Reshaping a minibinder for a DsrE family protein

The starting design is a helical minibinder of 76 residues that lays its fifth helix across a DsrE family protein, with its first and second helices adding contacts at the edges. The binding effects described here, like the structures behind them, are computed predictions rather than measurements.

The target sequence is: MEMKKTVFYIITGEMDRARMALMVARRSAEFKRFQDVKVILQGPSEKLLLDENPEIKDNIDFLIKNHNIDSACKFIAEQMNISDPIIKRGVELKPGGERLAALVNDDYVPLVF

The starting binder is: SSSYEEVLEEMKKFLASMDEDAAKEFKKEMEKEGFTDEEFAMALKDPEGFFKAAKKDKKKFEDAMVAFAVAQVKSQ

A model of the two together, with the target as the first chain:
Amino acid sequence: MEMKKTVFYIITGEMDRARMALMVARRSAEFKRFQDVKVILQGPSEKLLLDENPEIKDNIDFLIKNHNIDSACKFIAEQMNISDPIIKRGVELKPGGERLAALVNDDYVPLVF
Amino acid sequence: SSSYEEVLEEMKKFLASMDEDAAKEFKKEMEKEGFTDEEFAMALKDPEGFFKAAKKDKKKFEDAMVAFAVAQVKSQ
Repeated sequence: MEMKKTVFYIITGEMDRARMALMVARRSAEFKRFQDVKVILQGPSEKLLLDENPEIKDNIDFLIKNHNIDSACKFIAEQMNISDPIIKRGVELKPGGERLAALVNDDYVPLVF
Repeated sequence: SSSYEEVLEEMKKFLASMDEDAAKEFKKEMEKEGFTDEEFAMALKDPEGFFKAAKKDKKKFEDAMVAFAVAQVKSQ
């Protein structure tokens, strides 16, 4: 059985839901439940990259270190004036819709949050 | 609305839409996270009661969410 690839496409403005999605993505990647795990943050969830809660920061640090975060949406980050801190965290700013399409076309199954 | 309520509604939709193959995958993922056959049966029969019980234990809630997400992907 061939393991699937997945992309966590996180667009919700409900921050507890976005935090849960990051936890699921981190554990899925850590325990190798998929061939690959990617995360795209688009919308208010991009603020989680700057979250000071130690549990959230730990999940994000893991995902960045293991190259699981594909991108945060450039346009949204600019609208929210958080582009520079996101780049400092080591996350690329890209058009979220283009990145989602690219991953889906490369056989990533999307999970939308 | 509450993130818990949104997650519960999405899980209810997934459970309601499962065919036999998807149910087999969900069972496998529940077993990998340490859930028993009885807990799996509870999730199918009474998903709201299952999540209400799991919510009382952060680890169990997180384990259930991982199993649900993995099964969703594998059922595609």

The binder's Met65, Val66, Val70 and Val73 form a nonpolar stripe running from the target's Met20 and Val24 to its Phe34, Val109 and Leu111. Nearby, the binder's Glu10, Glu29, Glu33, Glu62 and Asp63 pair with the target's Arg17, Arg27 and Arg33. Each mutant below is made from, and compared with, the current lead, meaning the best design so far.

What happens with V66L and Q76L? The binder's Val66 rests on the target's Val24 and Arg27, while Gln76 touches Val109 and makes a backbone hydrogen bond to Lys4. The pair is expected to reduce affinity. No reliable binding mode emerges, so the new contacts are unknown, but leucine may be too long for the space valine fills.

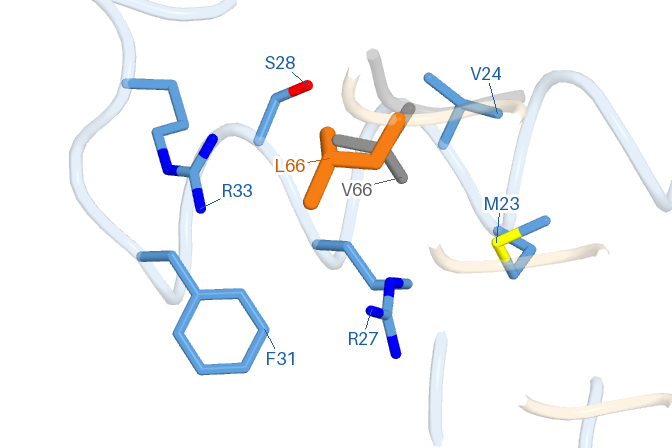
V66L beside the target's Val24 and Arg27, with the old side chain in gray, the new one in orange and target residues in blue. Each close-up shows one of several predicted models, with close polar atoms joined by dashes; a bond that most other predictions lack is treated as absent in the text.

How about E62S with Q76A? Glu62 lies against the target's Met23 and forms a salt bridge with Arg27, though it is also near the like-charged Glu55. Gln76 meets the target's Lys4 and Val109. Predicted affinity falls sharply, and the binder's placement becomes uncertain. Serine offers neither the charge nor the reach of glutamate, although trimming Gln76 could also contribute.

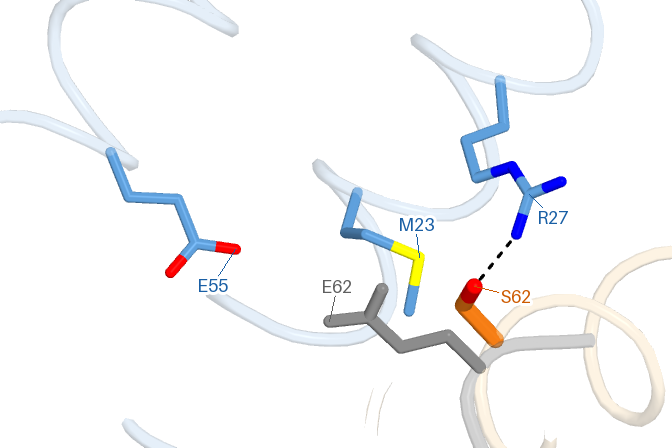
E62S with the target's Met23, Arg27 and Glu55.

Can the binder take S3D and V70I? Ser3 touches the target's Glu14 and Arg17, and Val70 sits against its Arg33 and Phe34. These substitutions are expected to reduce affinity. Without a dependable model of the complex, the cause is open: aspartate may be repelled by the target's Glu14 and Asp16, or isoleucine may crowd its site.

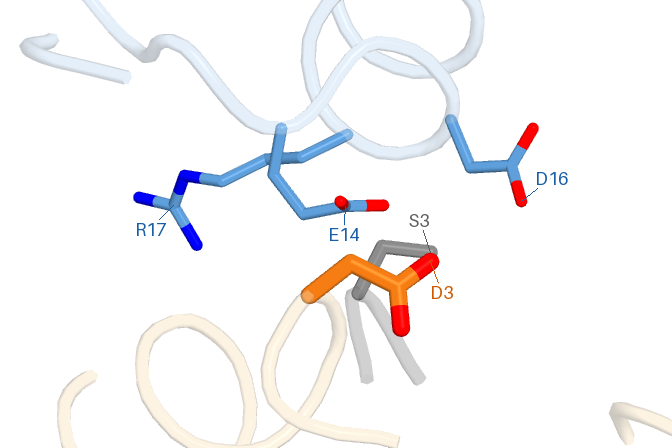
S3D near the target's Glu14, Asp16 and Arg17.

What if E10M and K58M replace two charges with methionine? Glu10 forms a salt bridge with the target's Arg17, and Lys58 forms one with its Glu55. Affinity is expected to drop, and the binder finds no convincing position. Methionine is long and flexible but cannot form an ion pair, so losing either bridge could explain the result.

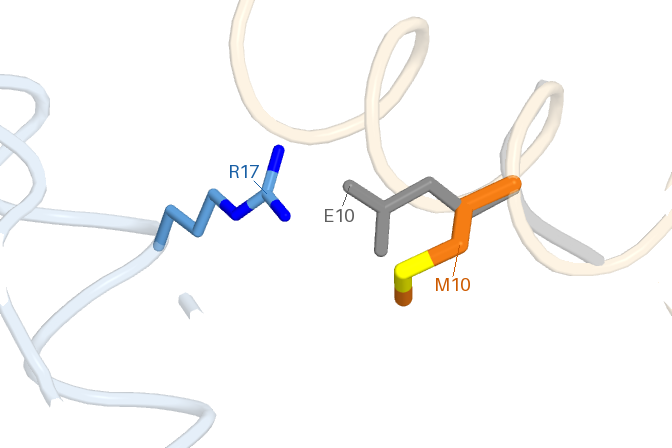
E10M next to the target's Arg17.

How do S3T and V66A fare? Ser3 lies by the target's Glu14 and Arg17, and Val66 covers Val24 and Arg27. The expected reduction in affinity is large, with no trustworthy arrangement of the two chains. Alanine probably leaves a gap in the nonpolar stripe. Given the earlier leucine mutant, position 66 may need a close fit, though neither change there was tried alone.

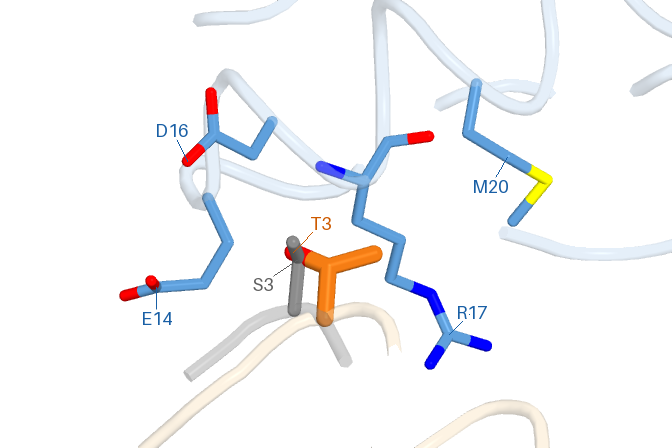
S3T among the target's Glu14, Asp16, Arg17 and Met20.

What comes of D63E and V73I, each one carbon larger? Asp63 pairs with the target's Arg27, while Val73 nestles among its Lys4, Thr6, Phe34, Val109 and Leu111. This mutant is expected to reduce affinity greatly, and its docking is unresolved. A site so enclosed may have no room for isoleucine, or the longer acid may misalign the salt bridge.

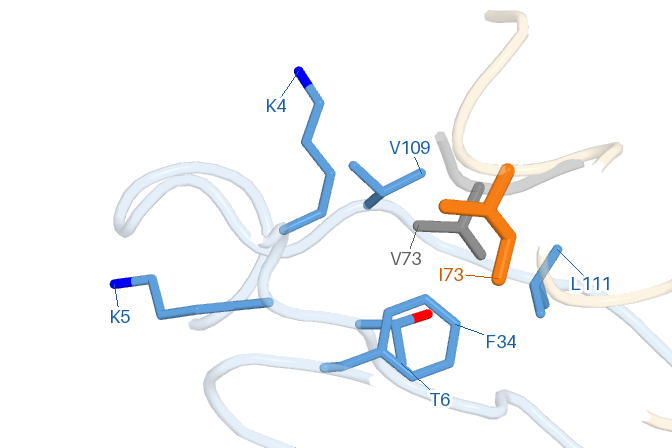
V73I surrounded by the target's Lys4, Thr6, Phe34, Val109 and Leu111.

Where do V70Y and Q72G lead? Val70 contacts the target's Arg33 and Phe34, and Gln72 leans on Leu111. The prediction is a steep loss of affinity, with no well-defined complex. Tyrosine is much bulkier than valine, while glycine removes a side chain and tends to destabilize helices. Either could unsettle the main binding helix.

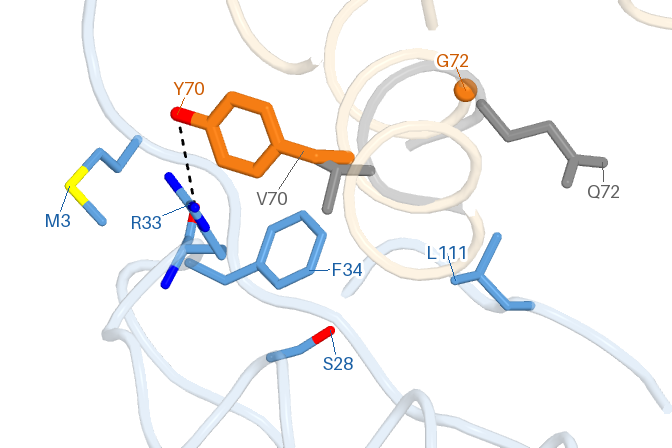
V70Y and Q72G with the target's Arg33, Phe34 and Leu111.

What about S3V with M18L? Ser3 touches the target's Glu14 and Arg17, whereas the binder's Met18 is in a loop with no consistent target contact. The pair is expected to enhance affinity, and this mutant becomes the current lead. Val3 now lies against the target's Asp16, Arg17 and Met20, although Gln72 loosens from Leu111. A nonpolar side chain may suit this spot better than serine, aspartate or threonine, but Leu18, still away from the target, could help through the fold.

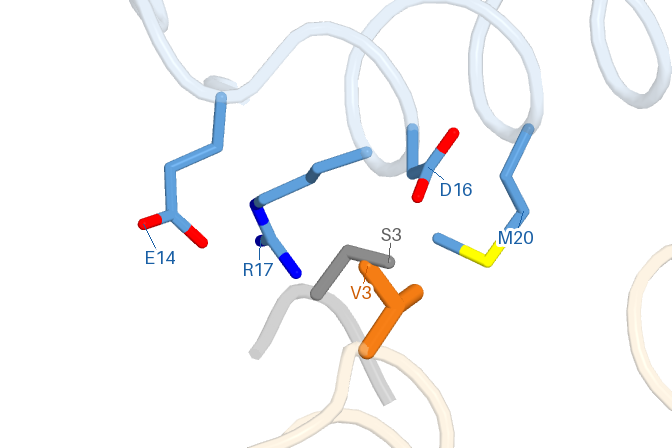
S3V with the target's Glu14, Asp16, Arg17 and Met20.

Do V7I and A53L make a difference? Val7 rests on the target's Met20, and Ala53, in the binder's fourth helix, has no lasting contact with the target. Together they are expected to enhance affinity, and both carry forward. Ile7 still meets Met20, and Leu53 stays off the interface. The contacts do not explain the gain, though isoleucine may cover the methionine more fully.

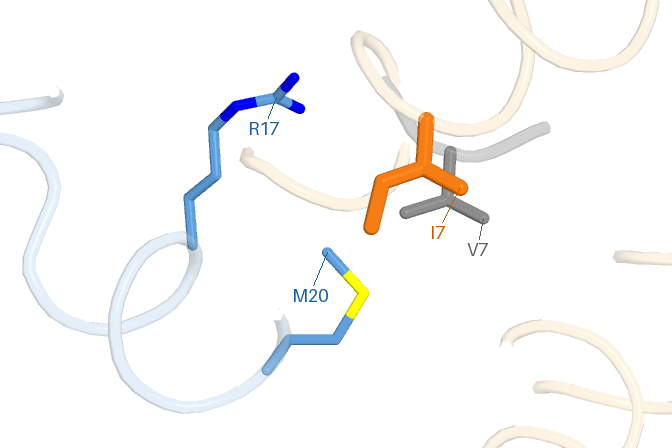
V7I beside the target's Arg17 and Met20.

What follows from E10R and E62T? Glu10 pairs with the target's Arg17, while Glu62 bridges to Arg27 and lies between Met23 and Glu55. A large reduction in affinity is expected, and the binding geometry is no longer clear. Two acids disappear from an arginine-rich surface, and the new Arg10 would probably repel the target's Arg17.

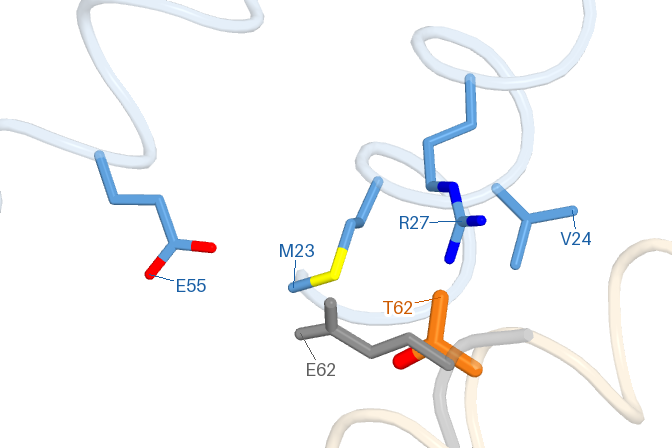
E62T near the target's Met23, Val24, Arg27 and Glu55.

How does the interface respond to I7E and K59D? Ile7 sits on the target's Met20, and Lys59 just grazes Arg27. The mutant is expected to reduce affinity. Glu7 still touches Met20 and gains a salt bridge with Arg17, but Glu10 loses its own, and Asp59 makes no regular contact. The new acid seems merely to take over an existing partner while putting charge against a nonpolar residue.

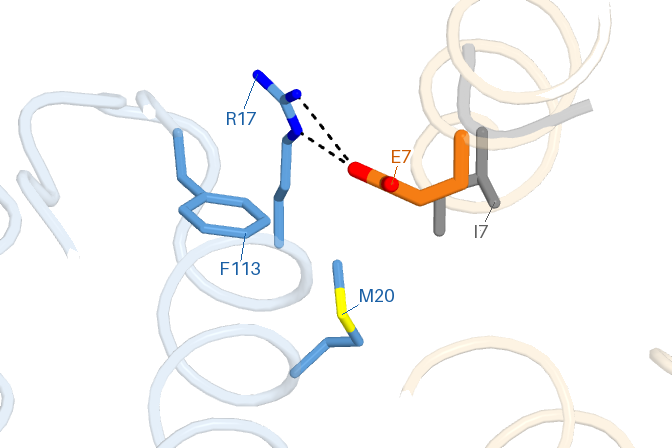
I7E with the target's Arg17, Met20 and Phe113.

What do Y4D and A23K do? Neither the binder's Tyr4, in the first helix, nor its Ala23, in the second, keeps contact with the target. These substitutions are expected to enhance affinity, and they join the current lead. The new residues also stay clear of the target, so contacts offer no explanation. Aspartate near a helix's start can stabilize it, which might play a part.

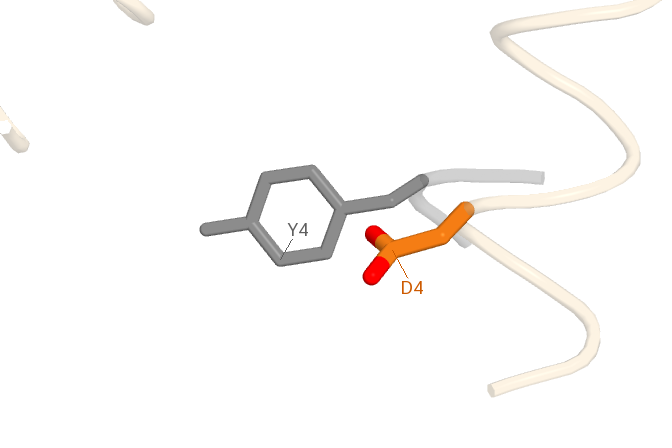
Y4D, with no target residue close enough to be drawn.

And K32E with M65V? Lys32 lies against the target's Arg33 despite their shared positive charge, and Met65 contacts Met20. Affinity is expected to fall substantially. Glu32 touches Arg33 without forming a salt bridge, Val65 still reaches Met20, and the binder's Val66 picks up the target's Met23. The contacts alone do not account for the loss, but valine is shorter than methionine and less comfortable in a helix.

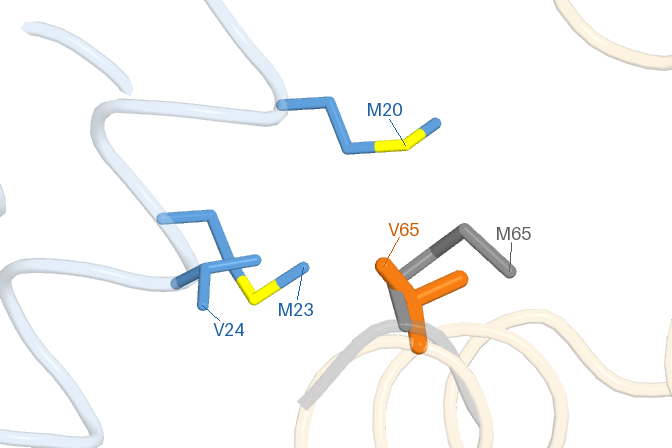
M65V facing the target's Met20, Met23 and Val24.

What is the effect of Q72K and S75V? In the current lead, Gln72 only brushes the target's Leu111, and Ser75 has no stable contact. The pair is expected to enhance affinity and is kept. Lys72 settles onto Leu111 and the binder's Lys74 now meets the target's Phe34, while Val75 remains off the interface. Lysine's long hydrocarbon stem may supply useful packing, though the two substitutions cannot be separated.

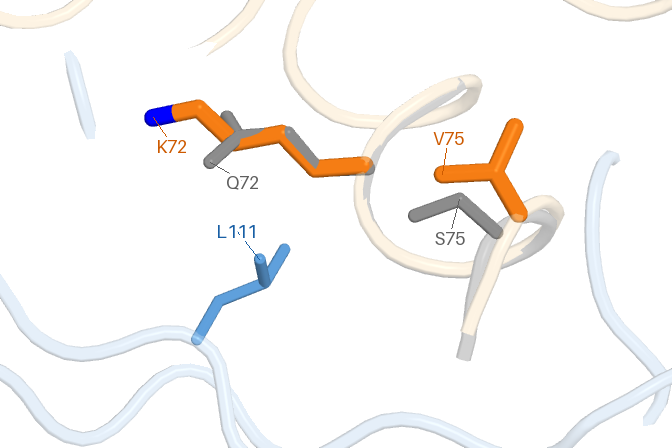
Q72K and S75V with the target's Leu111.

How do E6L and E10H play out? The binder's Glu6 skims the target's Arg17, and Glu10 forms a salt bridge with it. They are expected to reduce affinity considerably. Leu6 now lies against Arg17, but His10 hardly reaches it, and Lys74 loses the target's Phe34. As with methionine and arginine at position 10, a likely cost is the missing negative charge.

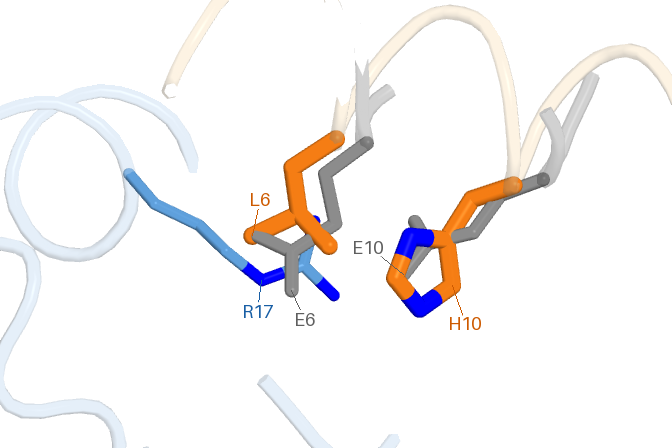
E10H and E6L around the target's Arg17.

What happens when K58E is paired with A69G? Lys58 bridges to the target's Glu55, and Ala69 lightly touches Val24 and Leu111. A major loss of affinity is expected, with no credible placement of the binder. Reversing the charge would turn attraction into repulsion, and glycine may weaken the fifth helix.

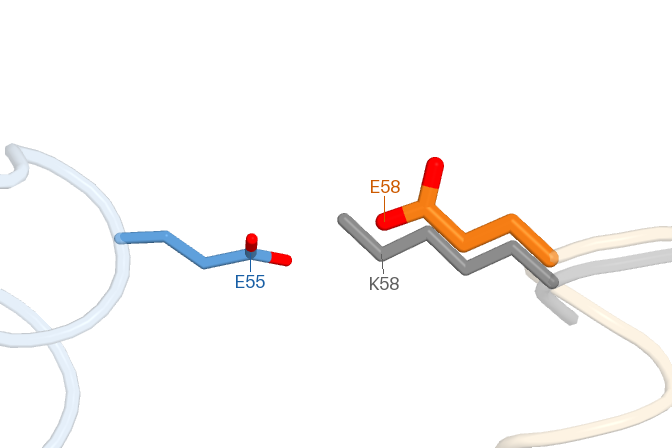
K58E opposite the target's Glu55.

The best design overall is the current lead after Q72K and S75V, which also carries S3V, M18L, V7I, A53L, Y4D and A23K. Its interface is modelled with confidence, and it is expected to bind far more tightly than the start. In this model, Val3 touches the target's Glu14 and Arg17, and Glu62 keeps its contact with Met23 but not its bridge to Arg27.

The final sequence is: SSVDEEILEEMKKFLASLDEDAKKEFKKEMEKEGFTDEEFAMALKDPEGFFKLAKKDKKKFEDAMVAFAVAKVKVQ

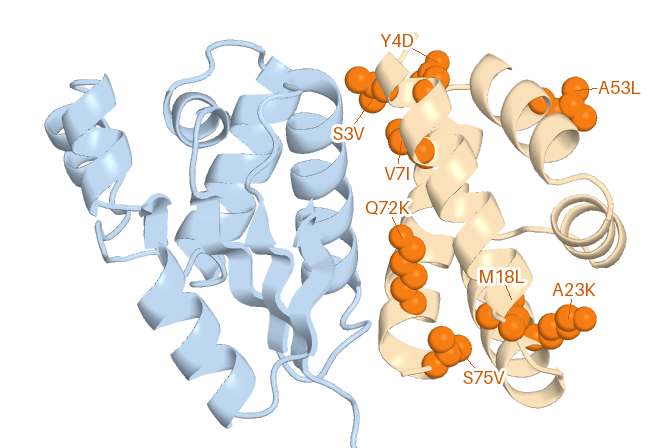
The whole final complex, with the target in pale blue, the binder in pale orange and side chains that differ from the start as orange spheres.

For this target, the predictions favor an intact nonpolar stripe on the binder's fifth helix: methionine at 65 against the target's Met20, and valines at 66, 70 and 73 against its Val24, Phe34 and the patch around Val109 and Leu111. Around the stripe, they favor the binder's Glu10 for Arg17, Glu33 and Asp63 for Arg27, Glu29 and Glu33 for Arg33, Glu62 beside Met23, and Lys58 for Glu55. The predicted gains come with changes at the margins, including nonpolar Val3 and Ile7 near the target's Arg17 and Met20 and Lys72 on its Leu111, and with changes away from the interface.

Because every substitution came with a partner, these preferences are inferences. With that caution, the predictions argue against resizing the stripe's side chains, putting glycine in the fifth helix, placing an acid at position 7, or removing or reversing the charges at positions 10, 58 and 62.